# Designing a minibinder for an Alcaligenaceae CMD domain protein

The target is a CMD domain protein of the Avi_7170 family, from Alcaligenaceae.

Target sequence: MDSVNAPPGADLIDSVVGLTPGTALYATRHGREKVAKATQRSYELFFDAAAGQPAIEERLLVAYYACVLSQAPGLARHYRDALAQNNADAGLVGCVERNQPERMPSARLKALLAFTRKLIEKPVEGDQAAVHALQAAGVSTPDIVALAQLIAFLSYQIRLAAGLQAMKALESQP

Starting binder: MKKIFKYLKEKLSEEEYKEVKEEFKELSKKYKSRAGKMILSAFFIYPILIEIGGPADFKEELEELLED

Folding the sequences together gives this model.
């Protein structure tokens, strides 16, 4: 069952951007089908609830915050809905939504969100301090690396969706 | 980072690999700490791996950047 063309609901980027089979932009994105499949597979792996650390609620909070910081409303809605489906604490979701990481109830969550903001907004400055803050909050080296990989994926995902949305807007201009 | 760059050399054209190595070298001038190099490697390498359909996880090599 090697489906070459996932239906629109099966690919997150297609769904968020609104790419439909048979359109030029859909064909452009899926002209690199290996890349499109790798992108969707990476999303699925990072958000597999059965997968290790960080916990799924924390991964979704990080994802939602990355989208809020980047002003990516389609992906933000997706991750907010996923948080709701995972019964995430509404107080935590609210803190992310309002960009108030300093109001998180634990040092761990504060450090996770501060690291997310640093990587999304200021990747060069304060690298050592940001990693040290995670370590001081008890985050292990493997989890720090996993978090960095997750945020790097999210940065890629956000930029891809934004680029495709911009191209789609240009196609609608006569 | 040897394993990741060996993989990239095998999968990219000679011209593509040269461009990747040159860009990584330039970016590394800005990321001076071990933590910074781990972050750069995650951010720079991961999109390239996606673009070539390669493995999504090079966790062990990034962990080595944070070790002594």
């Amino acid at each position: 069952m090697d489906s070459v063309n996932a239906p629109p609901g099966a690919d997150l980027i297609d769904s968020v951007v609104g790419l439909t089979p048979g359109t030029a932009l859909y064909a452009t994105r899926h002209g690199r089908e290996k890349v499109a499949k790798a992108t969707q597979r990476s999303y699925e792996l990072f958000f597999d609830a059965a997968a290790g650390q960080p916990a799924i609620e924390e991964r979704l909070l990080v994802a939602y915050y990355a989208c809020v910081l980047s002003q990516a409303p389609g992906l933000a809605r997706h991750y907010r809905d996923a948080l709701a489906q995972n019964n995430a604490d509404a107080g935590l979701v609210g803190c992310v939504e309002r960009n108030q990481p300093e109001r998180m109830p634990s040092a761990r969550l504060k450090a996770l969100l501060a690291f997310t903001r640093k990587l999304i907004e200021k990747p060069v400055e304060g690298d050592q301090a940001a990693v040290h803050a995670l370590q001081a909050a008890g985050v292990s080296t493997p989890d720090i690396v996993a978090l960095a990989q997750l945020i790097a994926f999210l940065s890629y995902q956000i930029r891809l969706a934004a680029g495709l949305q911009a191209m789609k807007a240009l196609e609608s201009q006569p | 980072m040897k394993k990741i760059f060996k993989y990239l050399k095998e999968k990219l054209s000679e011209e593509e690999y040269k461009e990747v190595k040159e860009e990584f070298k330039e970016l590394s001038k800005k990321y001076k700490s071990r933590a910074g190099k781990m972050i750069l490697s995650a951010f720079f390498i991961y999109p390239i791996l996606i673009e070539i359909g390669g493995p999504a996880d090079f966790k062990e090599e990034l962990e080595e950047l944070l070790e002594d």

All structures and outcomes here are computed predictions, and none has been tested experimentally.

## Candidate 1

Does E63P damage the interface?

Prediction: Yes, binding likely suffers badly. The binder's Glu63, in helix 4, rests against target Pro142 and Val145; with proline, the model cannot place the binder reliably. Proline lacks a backbone NH for helical hydrogen bonding, so it may distort this contact helix. The starting design remains the parent.

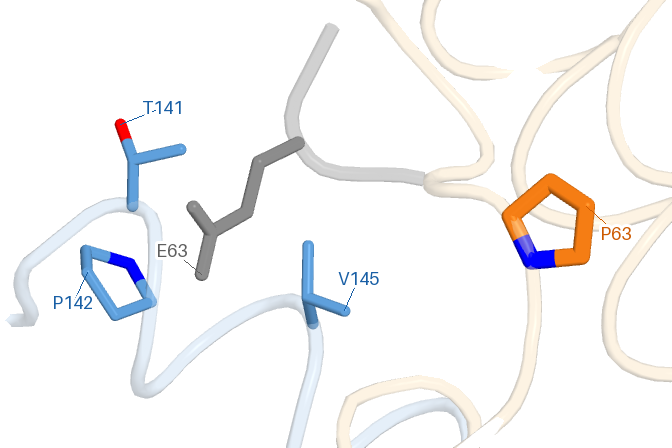
E63P overlaid on the parent's pose near target Thr141, Pro142 and Val145, with the old side chain gray, the new one orange and target residues blue. Dashes in these pictures mark polar contacts in a single prediction; some don't hold up in repeat predictions, and the text doesn't count them.

## Candidate 2

Is I52P worth making?

Prediction: Probably not; binding is expected to fall steeply. The binder's Ile52, at the end of helix 3, only grazes target Lys34, yet the variant has no dependable bound position. With so little contact to lose, backbone strain is a plausible cause. The change is dropped.

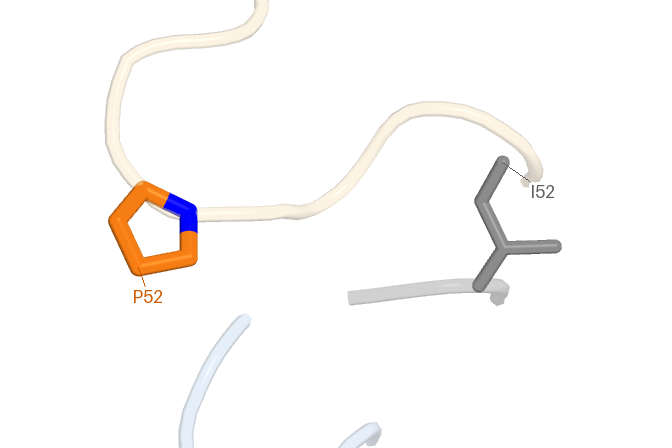
I52P overlaid on the parent's pose, with no target residue close enough to draw.

## Candidate 3

Is R34K positive, negative or neutral for affinity?

Prediction: Positive, most likely. Neither arginine nor lysine at this helix 3 position makes lasting contact with the target, and both are positively charged. The binder's Ile50 newly reaches target Ala38, but the contacts offer no direct explanation for the gain. R34K is carried forward.

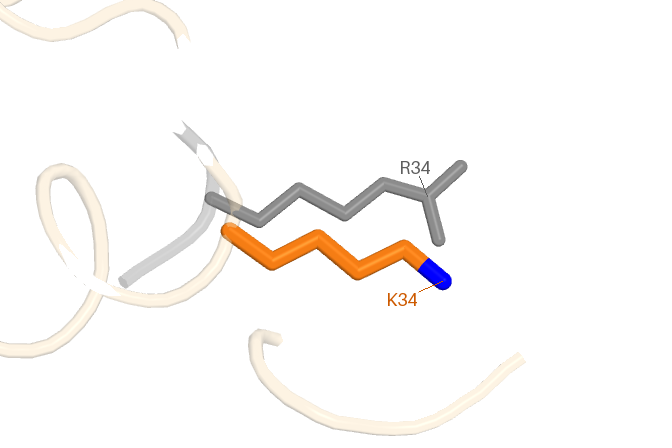
R34K, with no target residue near enough to show.

## Candidate 4

If the parent acquires I50T, which way does binding move?

Prediction: Upward, most likely. In helix 3, the binder's Ile50 lies against target Ala38 and Tyr156, while the smaller, more polar threonine keeps only Tyr156. One turn away, the binder's Tyr46 trades target Phe46 for packing against Ser42 and Tyr156. The benefit may come from letting that bulky neighbor settle differently. I50T joins the parent.

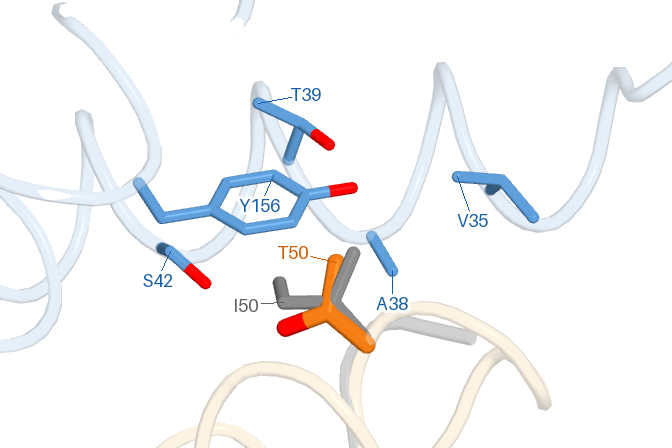
I50T beside target Val35, Ala38, Thr39, Ser42 and Tyr156.

## Candidate 5

Does F43M+L49A+E61D favor or disfavor binding?

Prediction: It strongly disfavors binding in the model. The binder's Phe43, in helix 3, sits against target Leu119, Ile151 and Ala152, and methionine loses Ile151. The binder's Tyr46 returns to target Phe46, giving up its packing on Ser42 and Tyr156, and its Pro47 also leaves Tyr156.

A flexible chain may fill this hydrophobic patch less well than a ring. However, binder positions 49 and 61, which stay clear of the target, could affect the fold, so the cause is unresolved. The parent stands.

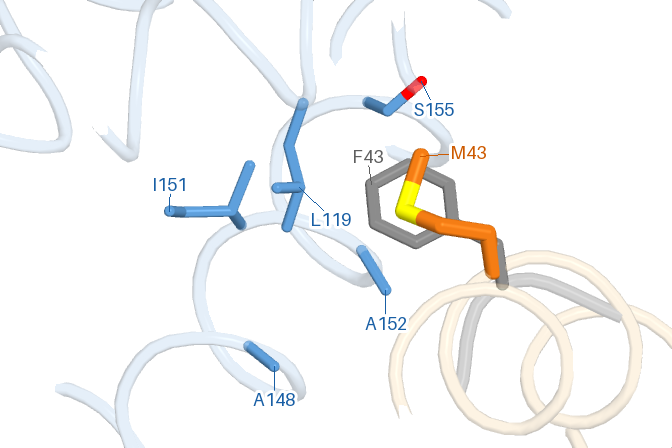
F43M among target Leu119, Ala148, Ile151, Ala152 and Ser155.

## Candidate 6

In what direction, if any, does A35L+D57L+L66K move binding?

Prediction: Likely far downward, with no trustworthy placement of the binder. In the parent, Ala35 of helix 3 nestles against target Asp127, Gln128 and Val131, loop residue Asp57 brushes target Leu45 and Gln149, and Leu66 of helix 4 meets target Thr141. Crowding at 35, a lost charge at 57 or a new one at 66 could each contribute. None is kept.

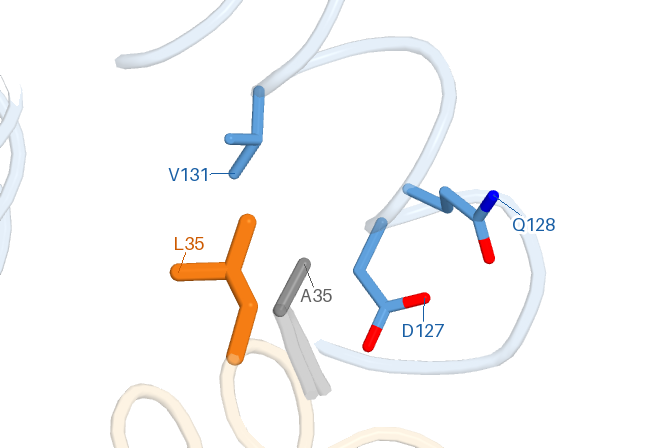
A35L overlaid on the parent's pose near target Asp127, Gln128 and Val131.

## Candidate 7

Would G53L harm the interface?

Prediction: Yes, binding probably suffers severely. The binder's Gly53, in the loop after helix 3, lightly touches target Lys34 and Ala38; with leucine, no convincing complex emerges. The turn may need backbone angles that suit glycine, or it may lack room for a side chain. Gly53 stays.

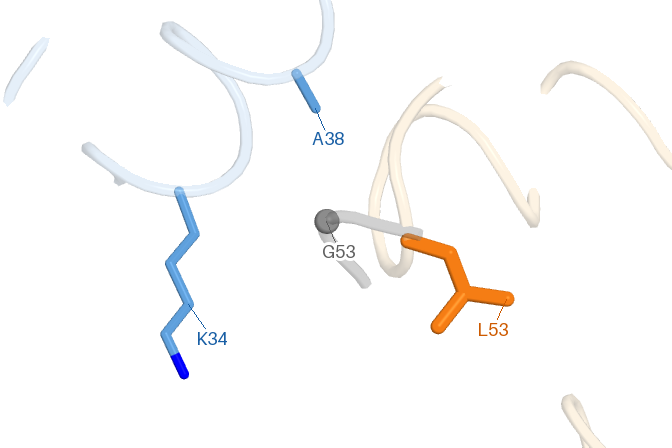
G53L near target Lys34 and Ala38.

## Candidate 8

What about Y46L: is it worth having?

Prediction: Not for binding alone; little change is expected. The binder's Tyr46, in helix 3, hydrogen-bonds to target Ser42 and packs against it, Phe153 and Tyr156. Leucine cannot make that bond and instead meets target Phe46, Ala152 and Phe153. The new nonpolar contacts seem to offset what is lost. The parent keeps Tyr46.

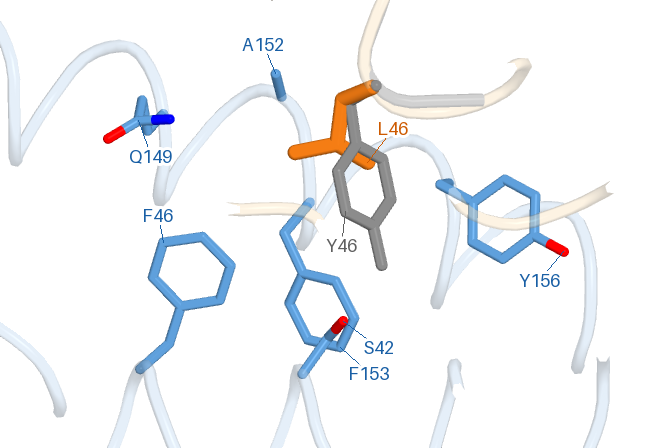
Y46L among target Ser42, Phe46, Gln149, Ala152, Phe153 and Tyr156.

## Candidate 9

How does A42W+F43V+A56F rate for affinity: positive, negative or neutral?

Prediction: Strongly negative, most likely, and the binder's position becomes uncertain. In the parent's helix 3, Ala42 faces target Ala148 and Phe43 covers target Leu119, Ile151 and Ala152. Loop residue Ala56 touches target Ser42 and forms a backbone hydrogen bond with Gln149. Large rings may not fit where the alanines sit, and valine may underfill the phenylalanine's site, but these effects cannot be separated. All are discarded.

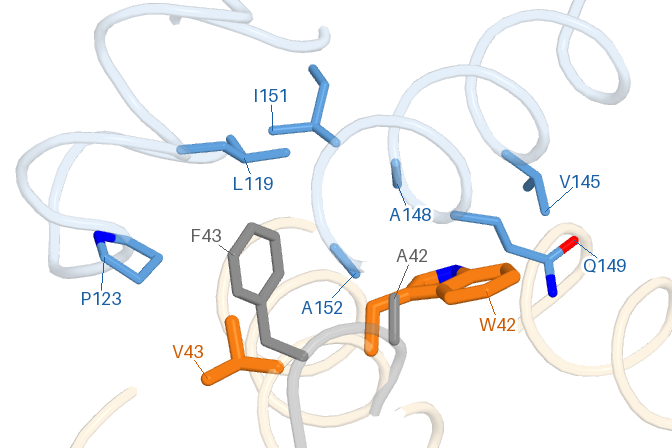
F43V and A42W overlaid on the parent's pose, with target Leu119, Pro123, Val145, Ala148, Gln149, Ile151 and Ala152.

## Candidate 10

Suppose the parent takes on S33T. Where does binding go?

Prediction: Downward, most likely. The binder's Ser33, in the loop before helix 3, leans on target Gln128. Threonine keeps this contact and adds a hydrogen bond to target Asp127, so the contacts do not explain the decline. An extra hydrogen bond is no guarantee of a better design. The parent is unchanged.

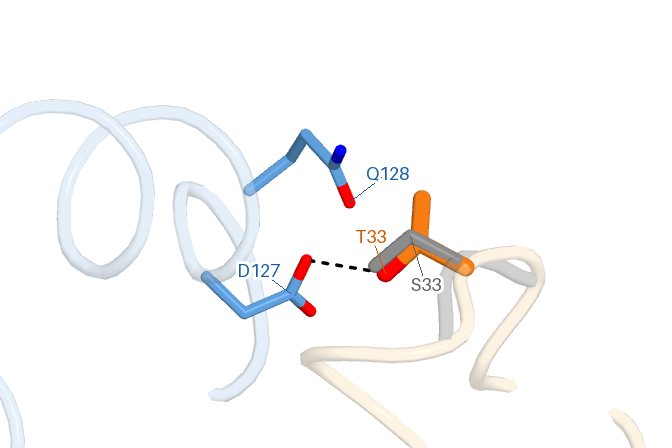
S33T beside target Asp127 and Gln128.

## Candidate 11

Does S33T+Y46L+T50I help or hinder binding?

Prediction: It is expected to help. The binder's Thr33 touches target Gln128 as serine does, this time without bonding to Asp127. Leu46 gives up tyrosine's hydrogen bond to target Ser42 and packs against Phe46, Ala152 and Phe153. Ile50 extends threonine's Tyr156 contact to target Thr39 and Phe153. In helix 4, the binder's Lys59 gains a hydrogen bond to the backbone of target Pro142 and contact with Gln149, while its Glu63 reaches Thr141.

Separately, S33T ranks lower, Y46L is neutral, and Ile50 trails Thr50 beside Tyr46. The gain therefore appears to depend on the combination, perhaps because leucine leaves isoleucine room against the target's aromatic rings. This candidate becomes the parent.

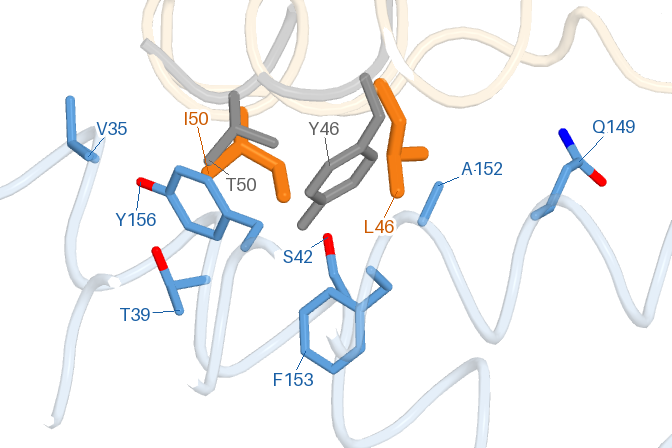
Y46L and T50I with target Val35, Thr39, Ser42, Gln149, Ala152, Phe153 and Tyr156.

## Candidate 12

Which way, if at all, does Y31N shift binding?

Prediction: Probably downward. The binder's loop residue Tyr31 skims target Asp127, whereas asparagine skims Val124. Farther away, the contacts just gained by the binder's Lys59 and Glu63 disappear. The ring may help set the binder's shape or angle despite touching the target so little. Tyr31 is retained.

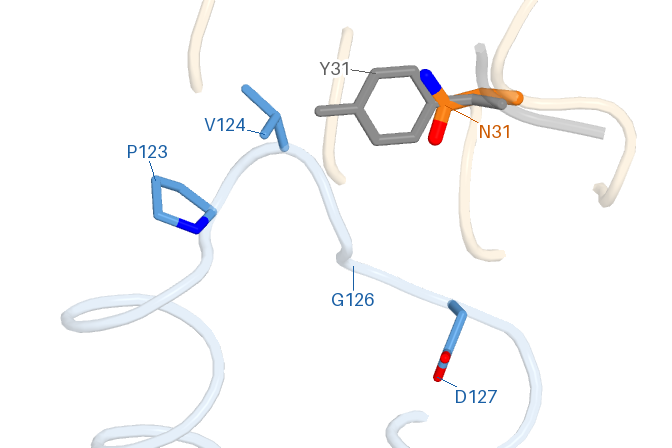
Y31N near target Pro123, Val124, Gly126 and Asp127.

## Candidate 13

Does F58Y weaken the interface?

Prediction: No, binding likely holds about level. Either ring, in the loop before the binder's helix 4, only just reaches target Gln149, so the added hydroxyl seems to offer little. The binder's Glu51 loses its backbone hydrogen bond to target Arg32 without evident cost. The parent keeps Phe58.

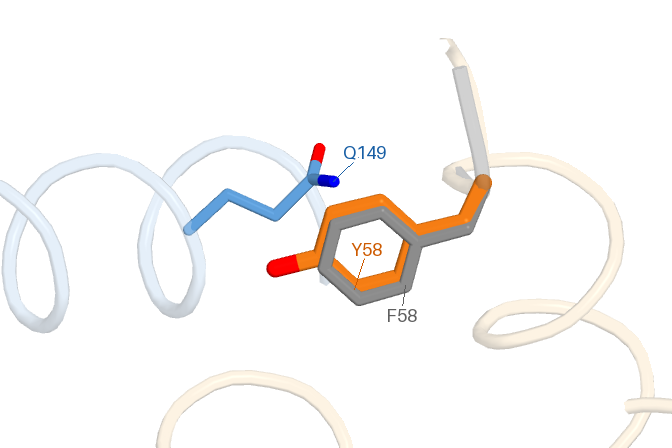
F58Y beside target Gln149.

## Candidate 14

Is there anything to gain from L62A?

Prediction: Probably not; weaker binding is expected. The binder's Leu62, in helix 4, presses against target Val145 and Gln149, which alanine hardly reaches. Binder residues 42, 46 and 58 now pack against Gln149, but Lys59 loses both that contact and its bond to Pro142, and Glu51 loses its backbone bond to target Arg32. The rearrangement apparently cannot replace leucine's nonpolar bulk. Leu62 stays.

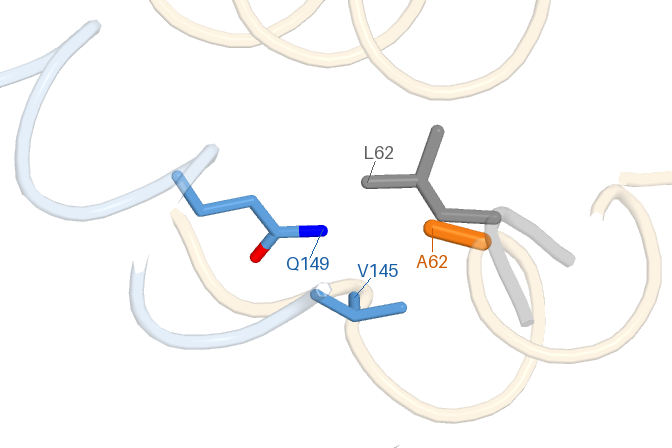
L62A opposite target Val145 and Gln149.

## Candidate 15

Would you rate G36A+A42L+E51M as positive, negative or neutral for affinity?

Prediction: Very negative, most likely. All three changes lie in helix 3. The binder's Glu51 forms a salt bridge with target Arg32 and hydrogen-bonds to and packs against Tyr156; uncharged methionine keeps only the backbone bond to Arg32. Leu42 adds target Gln149 to alanine's Ala148 contact, and Ala36 grazes target Gly126 as well as Asp127.

The binder's Phe43 gains target Pro123 and its Asp57 bonds to Gln149, but Met38, Leu46 and Pro47 lose target Ala148, Phe46 and Tyr156, respectively. Lost charge pairing and crowding at 42 are both plausible causes, though neither is isolated. The parent is kept.

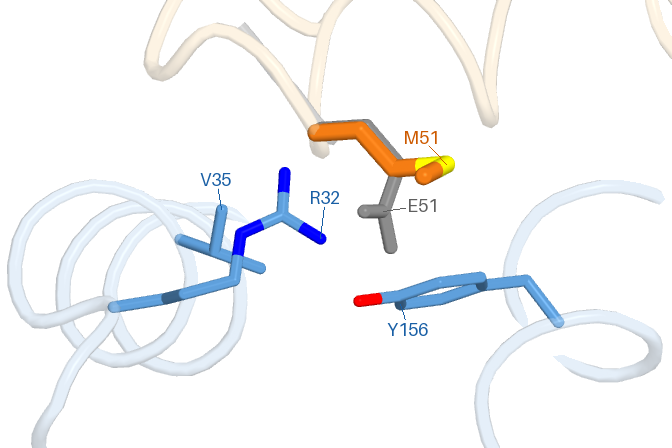
E51M with target Arg32, Val35 and Tyr156.

## The resulting design

Candidate 11 is the best overall, ranking far above the start with a confidently predicted interface. It carries S33T+R34K+Y46L, with position 50 back at isoleucine.

Final binder: MKKIFKYLKEKLSEEEYKEVKEEFKELSKKYKTKAGKMILSAFFILPILIEIGGPADFKEELEELLED

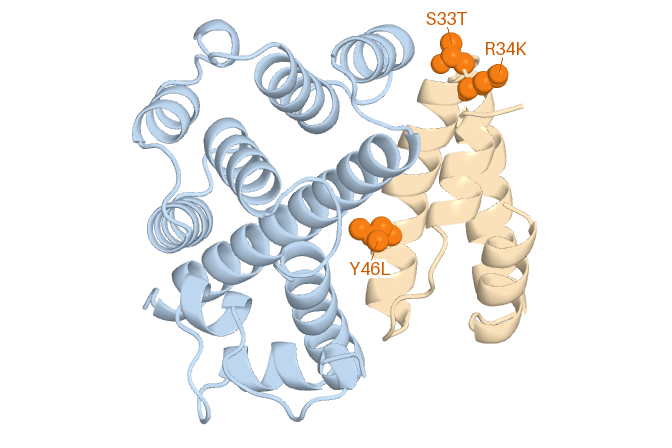
The final complex, with the target pale blue, the binder pale orange and side chains that differ from the start as orange spheres.

## What does this target want from a binder?

The predictions favor a largely hydrophobic face on binder helix 3. Met38 meets target Val145 and Ala148, Ile39 meets Phe115 and Leu119, and Phe43 covers Leu119, Ile151 and Ala152. Leu46, Pro47 and Ile50 lie against the target's aromatic patch of Phe46, Phe153 and Tyr156. Positions 46 and 50 seem best chosen together: threonine is preferred beside tyrosine, while the best design pairs leucine with isoleucine.

The favored design also has acidic Glu51 opposite target Arg32 and Tyr156. On helix 4, it uses Leu62 for nonpolar bulk against target Val145, and Lys59 for a hydrogen bond to the Pro142 backbone. Away from the main contacts, the predictions prefer Tyr31, Lys34 and Gly53 in the binder.

They argue against proline at binder positions 52 and 63, leucine at 53 and alanine at 62. Enlarging Ala35, Ala42 or Ala56, or replacing Phe43 or Glu51, also looks risky, although that evidence comes only from combined changes.